Side-chain swaps in a minibinder against Halomonas formate dehydrogenase

The target was formate dehydrogenase from Halomonas, possibly a single domain of it: MLTNNDANLIRMTNQIATNLGGGRDEETAAAAVCRHLETFWARPMKQRLVANLALEGVEFSPLARRATTLLAAKLSEQQSITR

The starting binder had 70 residues: MSKAELKEILRKRAVRLVRRRAKRAGKVFSRAKAERLFDQFFDTLIGDVDDKEEIRDHFKNIVRTVFGLL

Predicted structure:
Amino acid sequence: MLTNNDANLIRMTNQIATNLGGGRDEETAAAAVCRHLETFWARPMKQRLVANLALEGVEFSPLARRATTLLAAKLSEQQSITR
Amino acid sequence: MSKAELKEILRKRAVRLVRRRAKRAGKVFSRAKAERLFDQFFDTLIGDVDDKEEIRDHFKNIVRTVFGLL
């Protein structure tokens, strides 16, 4: 079960999105945010962030949520846990 | 130690680490930008946290994040 300590990671992601947002379209901006997280964040932090997508009441900005959704897909591709 | 004293210590360390990473990567380094971003992320991540181990983990992530946003 994830803890409220992850709220800080969500707020940081929102701020990263603000720094990288304002691009031409939302899809391109979300990709840039996702690339930043993928490149510079430690794996445990990325995994904790993504787990918050399933929780209600968490405060992702729209761009940060879209970027984190992209990150979740990429992390799933990297994990060959089953079969 | 007060929050202000901790922030000042960690800002100096973070800026030094980001500058070193930027030099190794051949990336342009702006002290003003690095300090601005550190202050923003410190207030977001560490200002509310009392656990020393969590502070250390957040500091590492802040350094990486500031470097990535240069």
């Amino acid at each position: 079960m994830l803890t409220n300590n992850d709220a800080n990671l969500i707020r940081m992601t929102n701020q990263i999105a603000t720094n990288l947002g304002g691009g031409r379209d939302e899809e391109t901006a979300a990709a840039a945010v996702c690339r930043h997280l993928e490149t510079f964040w430690a794996r445990p932090m990325k995994q904790r962030l993504v787990a918050n997508l399933a929780l209600e009441g968490v405060e992702f900005s729209p761009l940060a949520r879209r970027a984190t959704t992209l990150l979740a897909a990429k992390l799933s591709e990297q994990q060959s846990i089953t079969r | 130690m007060s929050k202000a004293e901790l922030k000042e210590i960690l800002r100096k360390r973070a800026v030094r680490l980001v500058r070193r990473r930027a030099k190794r990567a051949g990336k342009v380094f702006s002290r003003a930008k690095a300090e601005r971003l550190f202050d923003q992320f410190f207030d977001t991540l560490i200002g509310d946290v009392d656990d020393k181990e969590e502070i250390r983990d957040h500091f590492k992530n802040i350094v990486r994040t500031v470097f990535g946003l240069l």

The site was mostly helical, combining nonpolar target side chains (M12, I16, L20, F40, W41) with polar ones (N5, N8, R11, Q15, N19, H36). The binder faced it with helices 2 and 3 and the loop between them. All structures were modelled, and every verdict on binding was a prediction from those models, not a measurement. Each design was made from, and compared with, the best one so far, called the parent sequence.

The first design was R64E + L69V, in helix 3. Binder R64 had rested on target F40, and L69 against target I16, N19, L20 and H36. The pair was predicted to be tolerated but offered no gain, so it was not kept. Glutamate still met F40, while the shorter valine reached only N19 and L20.

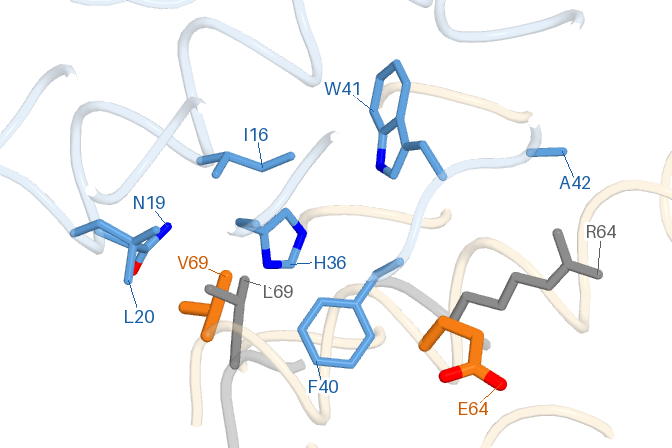
R64E + L69V near target I16, L20 and F40, with old side chains gray, new ones orange and target residues blue. These views use one predicted model apiece and draw its polar contacts as dashes; the text goes by what most predictions agree on, which may be fewer bonds.

In N61E + G68A, binder N61 had lain against target W41, and G68 had grazed target H36 and F40. Predicted binding was greatly reduced. The binder could not be placed reliably. A charge beside tryptophan or crowding by the added methyl group might have been responsible.

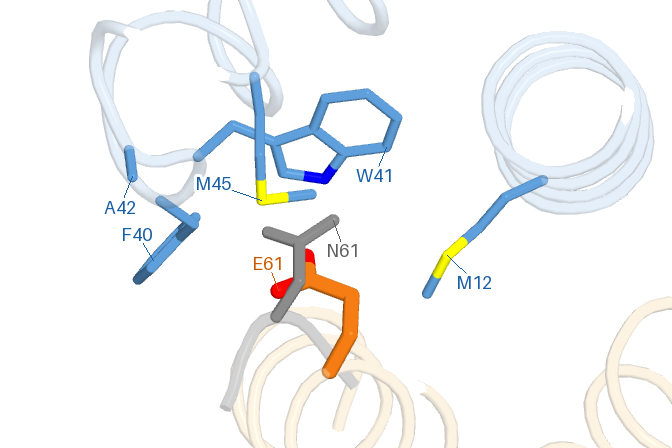
N61E beside target M12, W41 and M45.

K3R + T65S changed a helix 1 lysine with no lasting target contact and a helix 3 threonine that touched target M12 and I16 and hydrogen-bonded to W41. This was predicted to be advantageous and became the parent sequence. Serine kept the hydrogen bond without the nonpolar contacts, and binder R64 gained hydrogen bonds to the backbone of target T39 and F40. Losing a methyl group may have let helix 3 settle better, although T65S was never tested alone.

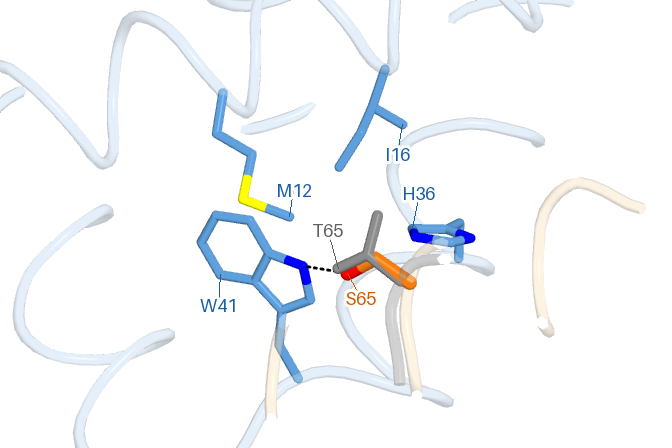
T65S among target M12, I16, H36 and W41.

L45W replaced a binder loop leucine that sat against target N8, L9 and M12. Predicted binding was reduced. Tryptophan kept those neighbours and added target M45, but binder Q40 lost its contact with target Q15. The bulky ring perhaps displaced the adjoining helix.

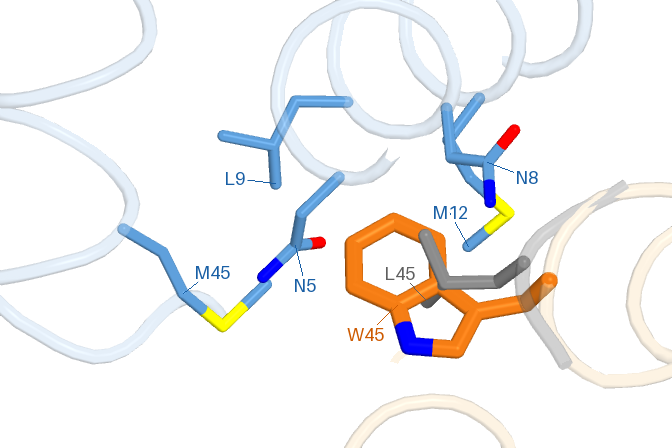
L45W near target N8, L9, M12 and M45.

On helix 2, L37K + Q40V altered a leucine that skimmed target N19 and the glutamine lying against target Q15. The combination was predicted to be severely damaging, and no dependable arrangement of the complex emerged. Valine lacks glutamine's hydrogen-bonding amide, and lysine may have disturbed the binder's own packing.

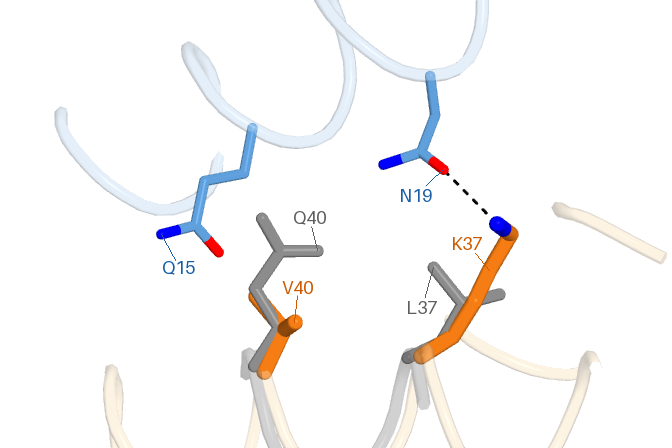
L37K + Q40V facing target Q15 and N19.

S65N exchanged the binder serine that hydrogen-bonded to target W41. Predicted binding was sharply reduced. Asparagine bonded to both target H36 and W41 and touched M12, yet binder T44 stopped packing against target Q15, and binder L69 against target N19. Accommodating the larger side chain probably cost more elsewhere than it gained locally.

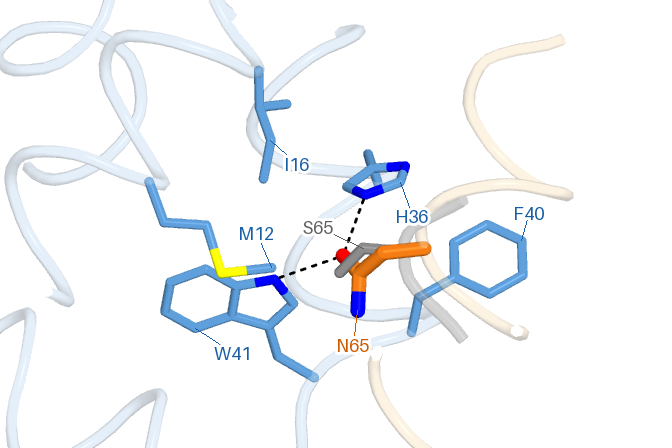
S65N with target M12, H36 and W41.

Next came T44L + R64H. Binder T44 had touched target R11, M12 and Q15, hydrogen-bonding to the last, while R64 had leaned on target F40 and bonded to the backbone of T39 and F40. A large reduction in binding was predicted. Leucine retained only packing with Q15, whose hydrogen bond passed to binder Q40, and histidine made no persistent contact. Histidine was plausibly too short, though either swap could have caused the loss.

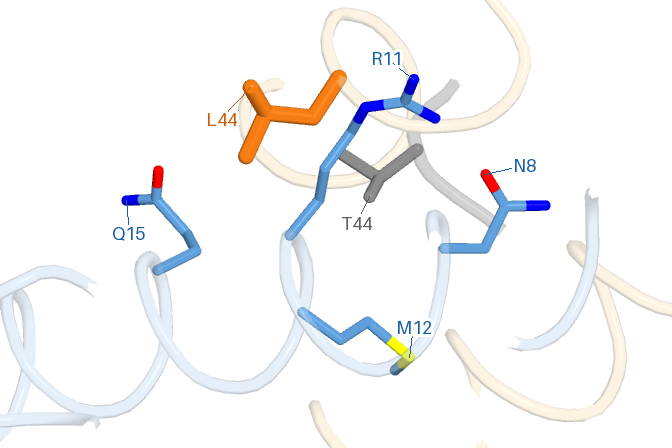
T44L beside target R11, M12 and Q15.

R36T + I62F involved a binder arginine that brushed target N19 and an isoleucine with no consistent target partner. Together the swaps were predicted to be highly damaging. The binder's position became uncertain, so contacts offered no explanation.

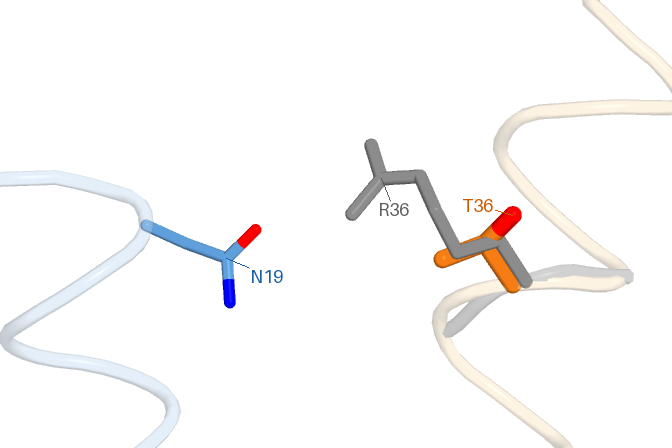
R36T near target N19, with the variant laid onto the parent sequence's pose.

Q40F put an aromatic ring where the binder's glutamine had met target Q15. Predicted binding was much reduced. The ring only grazed target R11 and M12, and binder T44 lost its packing with R11 and all contact with Q15. This polar patch apparently suited a flexible amide better than a rigid, nonpolar ring.

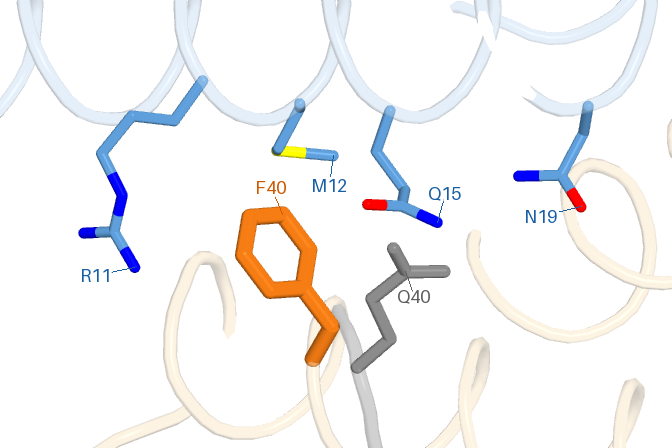
Binder Q40F near target R11, M12, Q15 and N19.

T44H + G68W enlarged both the binder threonine at target R11, M12 and Q15 and the glycine at the edge of target H36 and F40. This design was predicted to be strongly damaging and gave no trustworthy bound model. Crowding at either position was a possible cause.

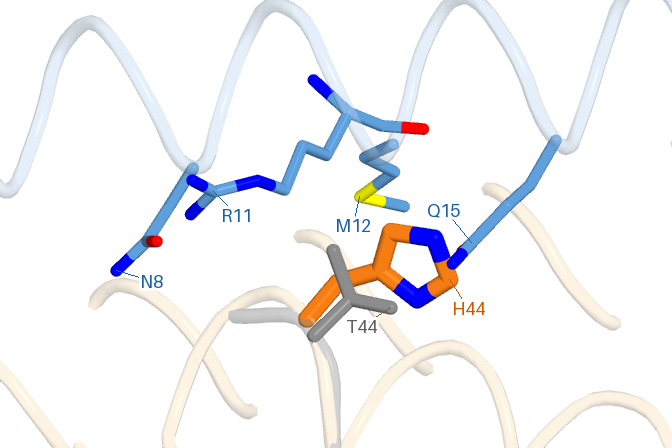
T44H near target R11, M12 and Q15, superimposed on the parent sequence's pose.

I62W + L69F placed aromatics on helix 3, where I62 had no regular target contact and L69 met target I16, N19, L20 and H36. Binding was predicted to be greatly reduced. No convincing placement was found, perhaps because one or both rings did not fit.

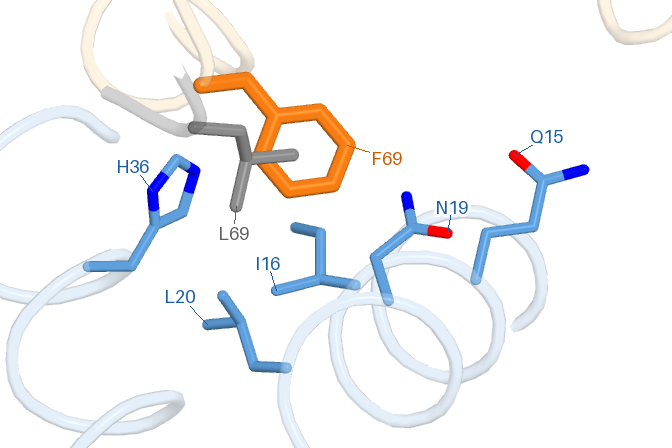
L69F among target I16, N19, L20 and H36.

R31K + L69I combined a swap at a helix 2 arginine, which made no stable target contact, with a reshaping of that same leucine. Predicted binding improved, and both swaps entered the parent sequence. Isoleucine touched target I16, N19, L20 and H36 just as leucine had, so the contacts alone did not explain the gain.

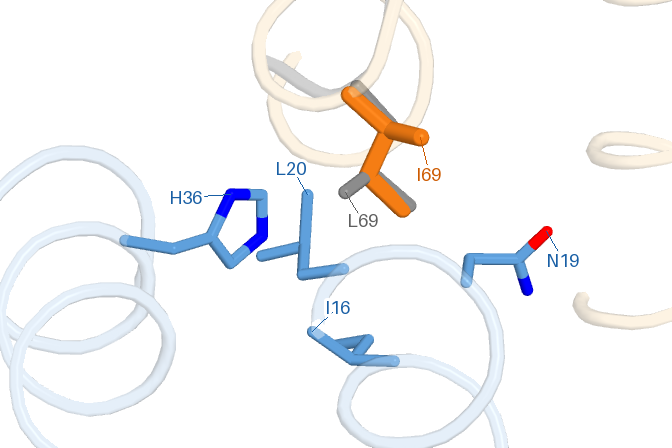
L69I against target I16, N19, L20 and H36.

I69L restored leucine at this patch while leaving binder K31 in place. The reversal was predicted to be very damaging, although the target neighbours again stayed the same. Because it isolated position 69, it pointed to isoleucine, rather than R31K, as the source of the preceding gain. Branching nearer the backbone may have fitted this surface better.

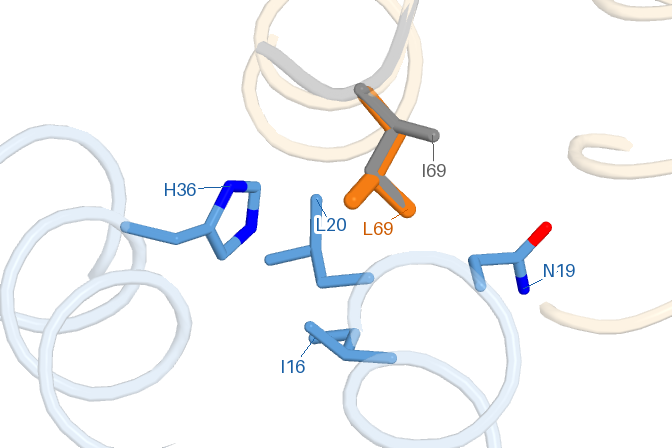
I69L against target I16, N19, L20 and H36.

H58L replaced a helix 3 histidine that had no sustained contact with the target. The swap was predicted to be advantageous and was carried forward. Leucine reached target N8, and the hydrogen bonds rearranged: binder Q40 bonded to target Q15, while binder T44 and I46 made backbone hydrogen bonds with target R11 and N8, respectively. T44 let go of M12 and Q15. The benefit may have come from this reseating of helix 2 and the loop.

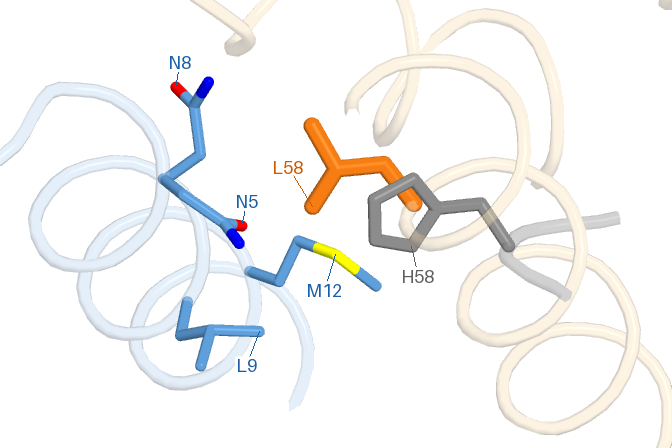
H58L near target N5, N8, L9 and M12.

L58A + N61V trimmed the binder leucine at target N8 and replaced the asparagine lying against target M12, W41 and M45. Predicted binding was essentially unchanged, and the parent sequence stayed. Alanine lost N8 and valine kept W41 and M45. The hydrogen bonds gained with H58L disappeared, but binder R36 bonded to target N19, and binder T44 made a backbone bond with N8. These may have compensated, or removing histidine may have mattered more than adding leucine.

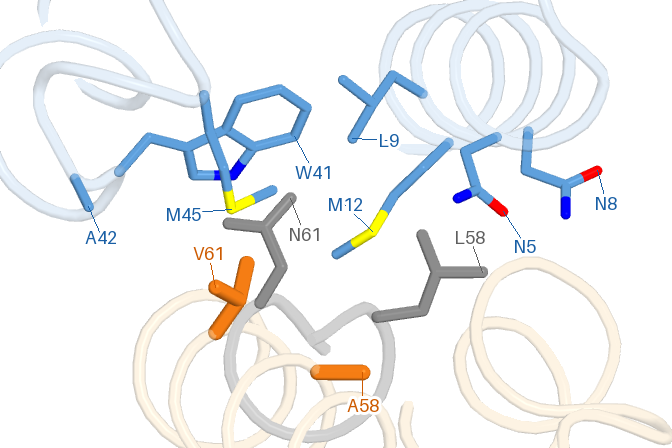
L58A + N61V with target N8, M12, W41 and M45.

S65Y put tyrosine in place of the binder serine bonded to target W41. Predicted binding was drastically reduced, and the complex could not be modelled with confidence. As with asparagine, the likely trouble was too little room.

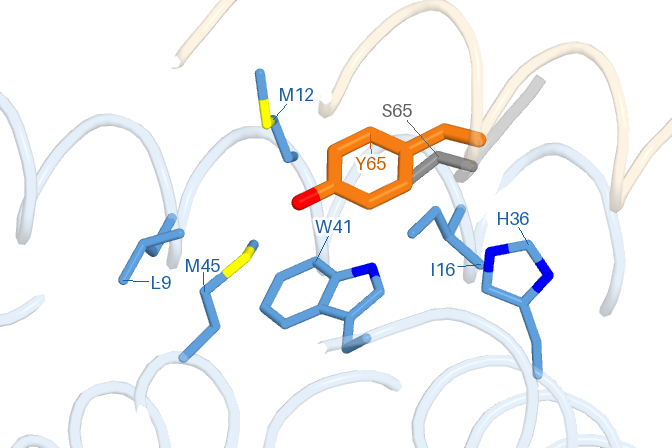
S65Y among target M12, I16, H36 and W41.

The best design overall carried K3R + R31K + H58L + T65S + L69I. Its interface was confidently modelled, and its predicted binding was greatly improved over the start: MSRAELKEILRKRAVRLVRRRAKRAGKVFSKAKAERLFDQFFDTLIGDVDDKEEIRDLFKNIVRSVFGIL

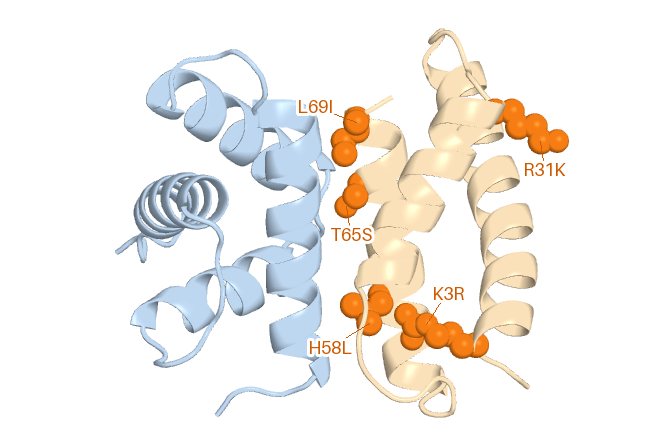
The final complex, with the target pale blue, the binder pale orange and side chains that differ from the start as orange spheres.

The predictions favored compact side chains on binder helix 3: serine at 65, hydrogen-bonded to target W41; isoleucine at 69, against target I16, N19 and L20; and leucine rather than histidine at 58, near target N8. On helix 2 they favored polar Q40 and T44 facing target R11, Q15 and N19. Binder F41 covered target M12, Q15 and I16, and binder F67 met target F40, though neither was varied. Binder R64 also held F40, but glutamate there was tolerated in one pair.

The main thing the predictions disfavored was added bulk, shown by single swaps at binder positions 40, 45 and 65 and suggested only by paired swaps at 44, 62, 68 and 69. Extra contacts at one position were no guarantee of better predicted binding, because the rest of the interface had to accommodate them.